Reshaping an antibody interface with a Marinomonas YqcC family protein

The starting design is an antibody Fv whose heavy and light chain loops rest against helices and an adjoining loop of a YqcC family protein from Marinomonas. Every structure and every effect on binding described here comes from computation, not experiment.

Target: METYHKLADLLLELETVLRKMDLWEMEVPTKEDLLSQEPFCIDTLSFLQWLKFILLPNFKMMIEQSVPLPTQCNISPMAEEYFTGETWKHRQVNSIIQSIKDIDELLSSTDNV

Starting design: VH: QVQLVQSGAEVKKPGSSVKVSCKASGGTFSIYAVSWVRQAPGQGLEWMGWIISLYDLTNYAQKFQGRVIITADESSNTAYMELNSLKSEDTAVYYCAKDPNNRLLSFIQGNNRYFDIWGQGTMVTVSS VL: DIVLTQTPLSLPVSLGDQASISCRSSQSLVNSYGNNYLHWYLQKPGQSPKLLIYKASNRASGVPDRFSGSGSGTDFTLKISRVEAEDLGVYFCSQTLLRSPITFGAGTKLELK

The two are predicted to dock like this:
């Protein structure tokens, strides 16, 4: 119950950070791109597309429908890898990475309850 | 655990349409792909298409393109398959089936596309 | 479309026998991460199919350990170490490789001699 509320706040924070950095508007994935069988849809989506079109809608639905949340969540290594690329070399991306780490920590910490 | 319960058997005339329902209970299906698969009497299984209702996203097998419409109603947690311009060779048991994992879990294990839960089937008979 | 060829199409057995069913694919079913998108179902008379094995070798929940799957790429095998009466029915392989229509083998009927 409280974990769902905390997750909702973290998802809002992530969206807010992406909007503030002008990273929310992006090419809409094709129908086929959304059907990837690879982790993070790495063969068809950018990490930002995966965040906007996969992560956020699915977690939102899980919260709305009270679906059991993952008890292991490890998104931040992918975020760190993505944001060390040349495109991001001179941008302040720490708030995005931290927002994702907070999600990982929240979901992984509920295993022990 | 999610259960899929389908509408009852139907007898239809050639040229008409049928709409089969598939209601999920014990959980939602909007984050999963729900497929429709049919089996003619004494024959194998034939995939018709799927829907992921969260994205309003459908994909149809080429054989059924233009005749099949797959939809969902999230308020009733129900998927539908409508098959138009029925022929006698469309006589079959029609199944709905769902994938086991949502797409979010793909960052952990990769997308898994196999049918872990099937509806009980709906016999559609097309005869004059 | 990816063609799956099952052999044999009919497999008469006595209870307690070992049974082996082959599924061969017209193209490789392994992805870049080593996963094989080949699955096995059992359909008992008058029932819907039920998942036995997913991704070549993983038993579905509740499936007895006398069932095992093996193979990779194009050649796959389902084995039953000791056939019981409840195992009788038609076995289908299925493939779910990315960007291809889902297809099924023609089935193998496991029946008493």

Numbering is sequential along each chain. Binder residues are marked heavy or light, and all others are the target's. Heavy W50 and heavy L57 cover the K31 to L35 stretch, heavy F107 lies against target W50, and heavy L54, heavy Y55 and heavy L104 gather around N58. The light chain meets the loop from S36 to P39, and light R99 forms a salt bridge with E32. Each variant is compared with the parent sequence, the best design so far.

What happens to predicted binding with L to I at heavy position 54, N to Q at heavy 102, L to M at heavy 104 and G to P at heavy 110? It gets weaker. The two leucines originally cover N58, F59 and M61, while the other two residues only graze the target. The variant cannot be placed reliably, so the cause stays open.

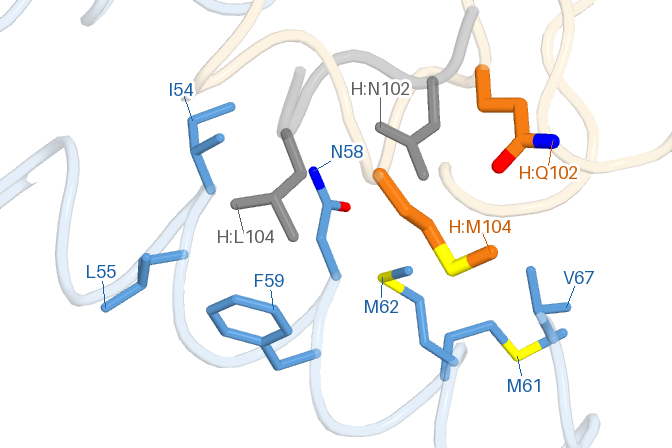
L to M at heavy 104 and N to Q at heavy 102 near N58, F59 and M62, with old side chains gray, new ones orange and target residues blue. Here and below, any dashes link polar atoms that lie close in one sampled model; the description keeps to bonds found in a majority of the models.

How would L to F at heavy position 57 and R to P at heavy 113 change the interaction? They are predicted to weaken it. The leucine rests on K31 and L34, and the arginine on Q37. A bulkier ring or a proline-constrained loop might fit poorly, but there is no dependable model to check.

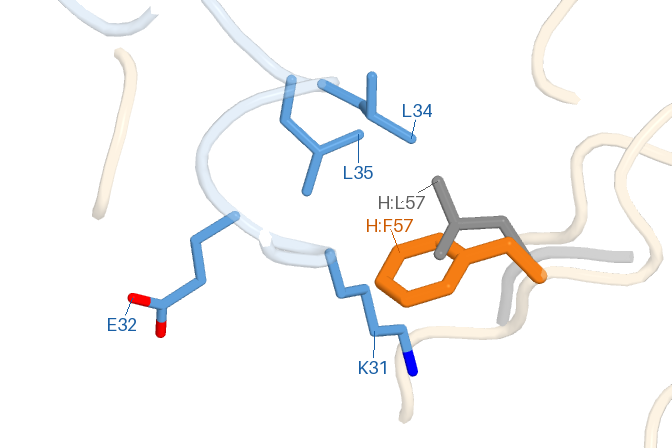
L to F at heavy 57, laid onto the parent's pose beside K31, E32, L34 and L35.

Are N to Y at heavy position 102 and L to F at light 97 likely to make the binder stickier? No, likely less sticky. The original residues just brush M62 and Q37, respectively. With both enlarged to aromatic rings, no clear binding arrangement emerges.

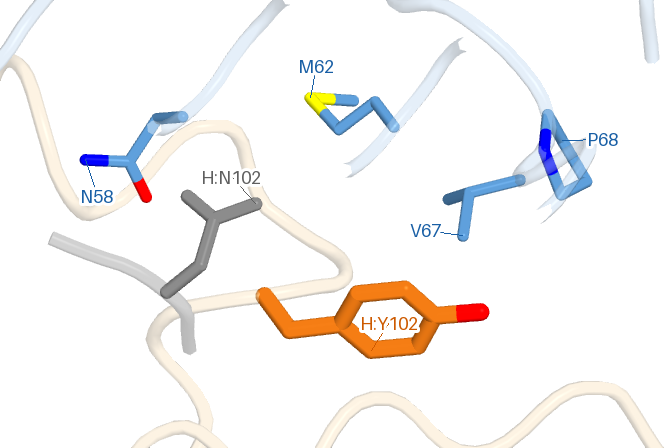
N to Y at heavy 102, with N58, M62, V67 and P68.

Does I to Y at heavy position 108 disrupt association with the target? No, predicted association is about the same. The isoleucine has no stable contact, whereas the tyrosine lies against F40 and W50 and hydrogen-bonds to the backbones of F40 and Q72. Meanwhile heavy L104 trades F59 for M61 and V67. The added contacts bring no clear benefit, and the isoleucine stays.

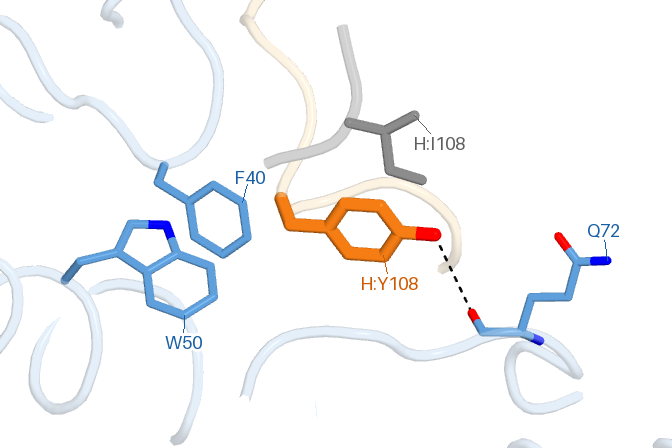
I to Y at heavy 108 near F40, W50 and Q72, with the parent laid onto the variant's pose.

Is it fair to say that the variant with I to V at heavy position 31 and S to I at heavy 106 outperforms the parent sequence? No, predicted binding is on par. Neither new side chain engages the target steadily. Heavy Y55 gains I54 and heavy N111 bonds to the L34 backbone, but heavy L104 loses F59. Neither replacement is kept.

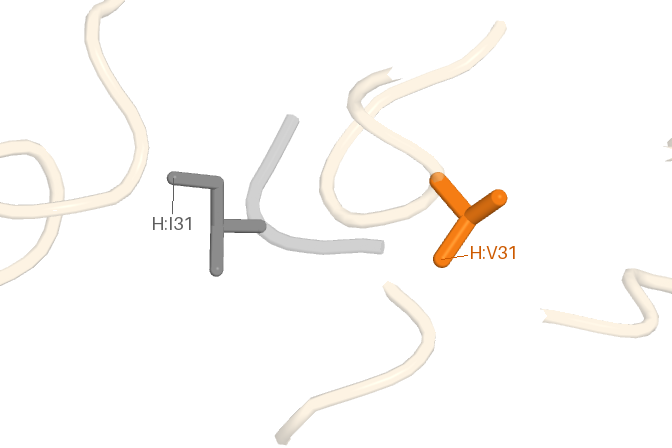
I to V at heavy 31, with the parent laid onto the variant's pose and no target residue nearby.

Should L to V at heavy position 54 go into affinity maturation? No, it seems to undermine predicted binding. The leucine reaches N58 and M61. The shorter, beta-branched valine may sit less comfortably here, though the variant's pose is too uncertain to tell.

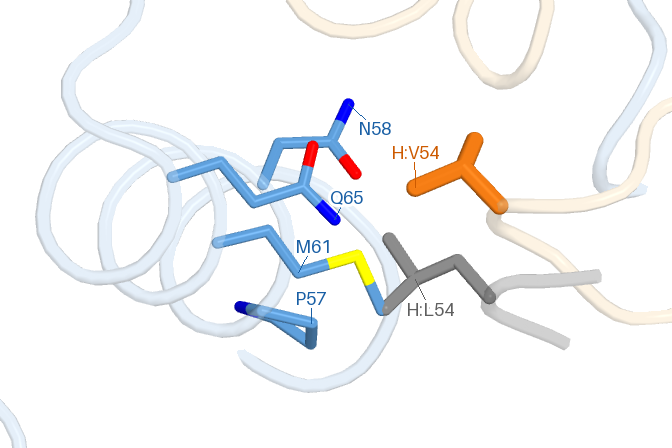
L to V at heavy 54, with P57, N58, M61 and Q65.

What happens to predicted binding with L to F at heavy position 104 and F to N at heavy 107? It improves, and this variant becomes the parent sequence. The binder shifts, taking heavy 104 from N58 and F59 to L34 and I54, and heavy 107 from target W50 to F40. Heavy I31 gains M62, heavy L105 gains F59 and heavy N102 bonds to N58, while some contacts with Q37 and M61 go. The new seating plausibly uses the hydrophobic helix surfaces better, but neither replacement can be credited alone.

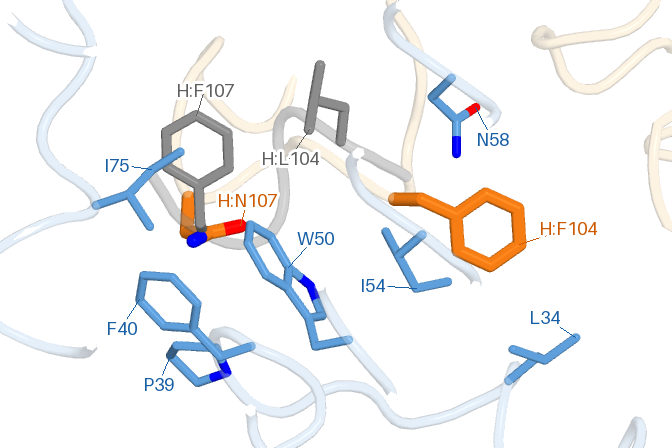
L to F at heavy 104 and F to N at heavy 107, among target L34, F40, W50 and I54.

How would Y to L at heavy position 55, N to H at heavy 107, I to D at heavy 108 and R to Y at light 99 change the interaction? They are predicted to weaken it greatly. In the parent sequence, heavy Y55 bonds to N58 and the F53 backbone, heavy N107 touches F40, heavy I108 nestles against P70, C73 and I75, and light R99 pairs with E38. The variant has no trustworthy pose, but losing those bonds and putting a charge on a hydrophobic patch are both plausible costs.

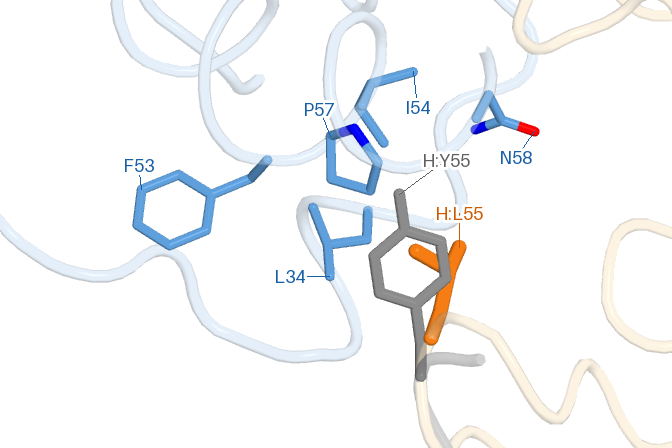
Y to L at heavy 55, with L34, F53, I54 and N58.

Is A to P at heavy position 33 likely to make the binder stickier? Yes, likely stickier, and the proline is carried forward. Neither residue holds a contact with the target. Heavy N102 gains M62 and heavy R103 gains L35, while heavy N107 and light L98 ease away from F40 and Q37, respectively. Proline restricts the backbone, so it may help by positioning neighbouring loops.

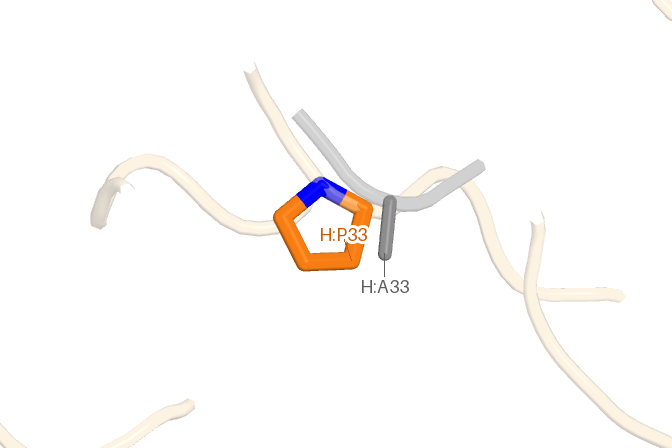
A to P at heavy 33, with no target residue nearby.

Do I to L at heavy position 31, N to Y at heavy 102, R to V at heavy 103 and Q to A at heavy 109 disrupt association? Yes, predicted association suffers severely. In a shifted pose, the leucine adds N58 and the tyrosine reaches V67 and P68. However, heavy 102 gives up its hydrogen bond to N58, heavy 109 leaves P70, and valine cannot reproduce the arginine's bonds to the backbone of L34, L35 and S36. The extra packing apparently fails to compensate.

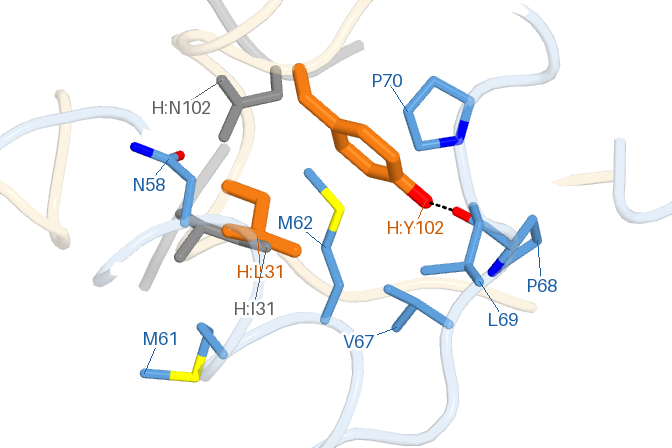
I to L at heavy 31 and N to Y at heavy 102, with N58, M61, M62, V67 and P68.

Is it fair to say that the variant with F to E at heavy position 115 outperforms the parent sequence? No, it is predicted to underperform. Neither residue engages the target, so the effect is presumably indirect. Despite some new contacts elsewhere, heavy D56 loses a salt bridge with K31, heavy L57 leaves L34 and heavy N102 leaves M62.

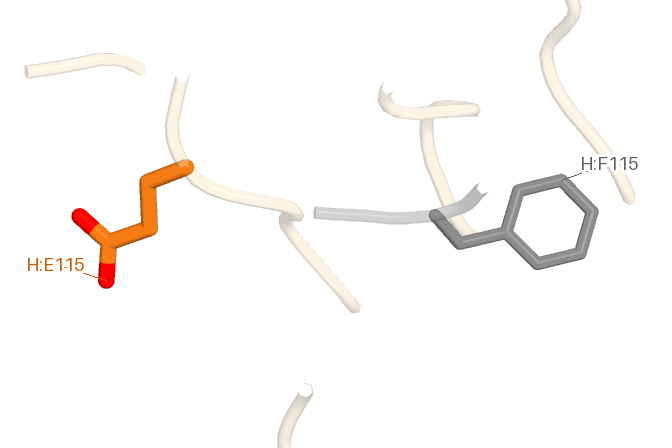
F to E at heavy 115, with the parent laid onto the variant's pose and no target residue nearby.

Should Y to W at heavy position 32 and L to V at heavy 54 go into affinity maturation? No, they sharply undermine predicted binding. The tryptophan loses the tyrosine's faint contact with V67 and P68, the binder shifts, and hydrogen bonds to F53 and K31 disappear. The valine actually meets P57, N58 and M61 more fully than the leucine does, so lost reach cannot explain this result.

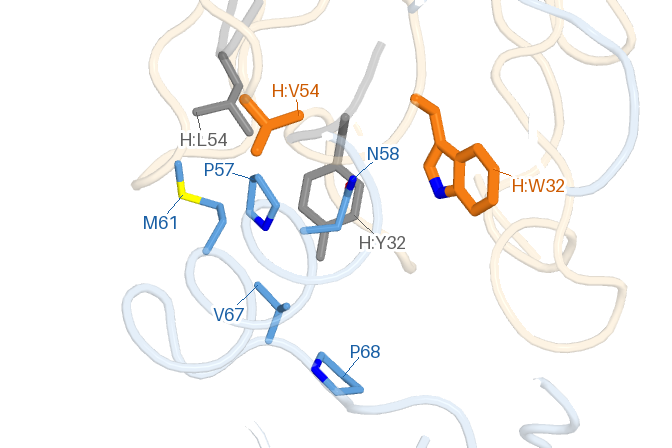
Y to W at heavy 32 and L to V at heavy 54, with P57, N58, M61, V67 and P68.

What happens to predicted binding with R to D at heavy position 103 and L to F at light 98? It gets much weaker. The pose moves, and the phenylalanine covers L35 to Q37 where the leucine only skims Q37. The aspartate, however, loses all the arginine's bonds to the L34 to S36 backbone. Arginine can donate hydrogen bonds to carbonyls and aspartate cannot, which may contribute.

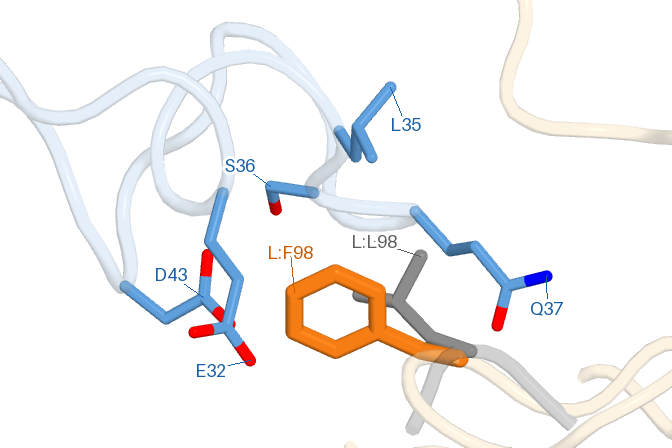
L to F at light 98 near L35, S36 and Q37, with the parent laid onto the variant's pose.

How would Y to V at heavy position 55 and L to A at heavy 105 change the interaction? They are expected to weaken it markedly. The tyrosine rests on L34 and bonds to F53 and N58, while the leucine covers F59 and M62. The smaller side chains probably cannot fill these roles, although the variant's placement is unresolved.

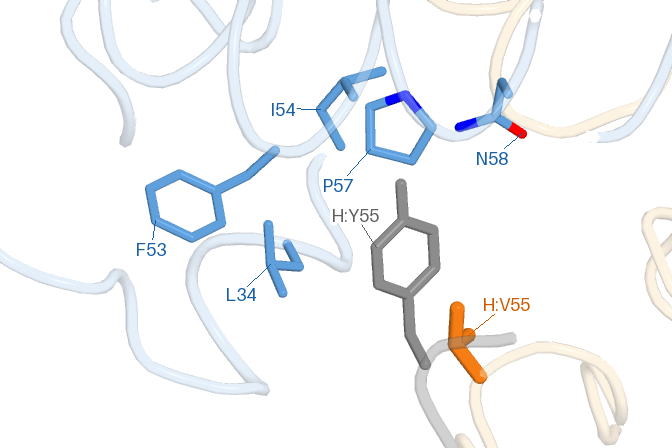
Y to V at heavy 55, with L34, F53, I54 and N58.

Is R to L at light position 99 likely to make the binder stickier? No, likely far less sticky. The arginine lies along Q37 and forms a salt bridge with E38, whereas the leucine finds no lasting contact. This lone replacement suggests that a long, positive side chain matters beside the acidic loop.

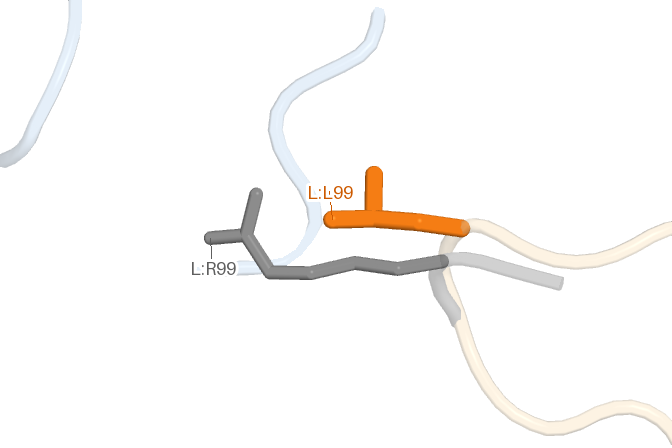
R to L at light 99, with the parent laid onto the variant's pose and no target residue nearby.

Do P to Q at heavy position 100, N to Y at heavy 101, F to E at heavy 115 and A to G at light 56 disrupt association? No, predicted association is promoted, and all four are kept. None contacts the target steadily, before or after. Heavy T28 and heavy S30 gain hydrogen bonds to Q65, while some contacts with F53, L34 and M62 lapse. The loops may settle differently, but the contacts give no clear explanation. Since the heavy 115 replacement is unfavorable alone, the gain appears to need one or more of the others.

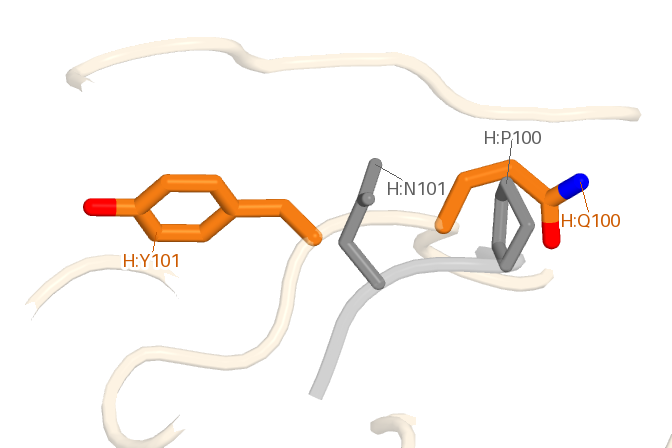
P to Q at heavy 100 and N to Y at heavy 101, with no target residue nearby.

That variant is the best overall, with a confidently modelled interface and far better predicted binding than the start. It carries P33, Q100, Y101, F104, N107 and E115 in the heavy chain, and G56 in the light chain.

Final design: VH: QVQLVQSGAEVKKPGSSVKVSCKASGGTFSIYPVSWVRQAPGQGLEWMGWIISLYDLTNYAQKFQGRVIITADESSNTAYMELNSLKSEDTAVYYCAKDQYNRFLSNIQGNNRYEDIWGQGTMVTVSS VL: DIVLTQTPLSLPVSLGDQASISCRSSQSLVNSYGNNYLHWYLQKPGQSPKLLIYKGSNRASGVPDRFSGSGSGTDFTLKISRVEAEDLGVYFCSQTLLRSPITFGAGTKLELK

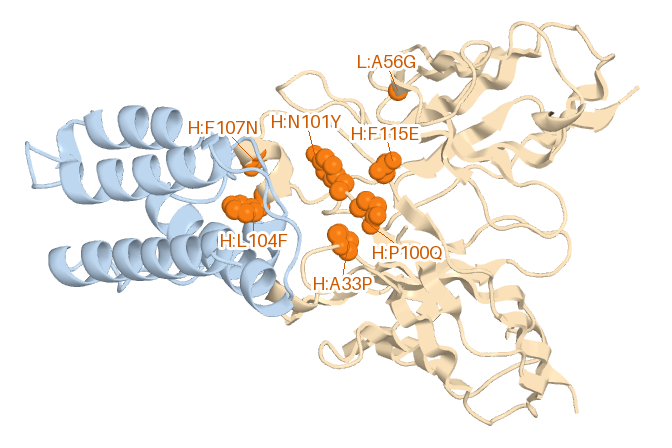
The final complex, with the target pale blue, the binder pale orange and side chains that differ from the start as orange spheres.

What does this target want from a binder? The predictions favor hydrophobic side chains against its helices. In the final model, heavy F104 sits among target W50, I54, L55 and F59, and heavy I108 meets F59, C73 and I75. Heavy I31, heavy L54 and heavy L105 cover the area around M61 and M62.

They also favor polar partners around that core: heavy Y55 and heavy N102 for N58, heavy N107 for the F40 backbone, and small hydroxyl side chains at heavy 28 and heavy 30 for Q65. Arginine suits heavy 103, near Q37, and light 99, whose acidic partner moves from E32 to E38 to D43. Proline at heavy 33 seems to help indirectly.

The predictions argue against removing the charge at light 99 or using valine at heavy 54. Less certainly, because the evidence comes from combined replacements, they disfavor shrinking heavy Y55 or heavy L105, replacing heavy R103, enlarging heavy N102 and placing an acid at heavy 108.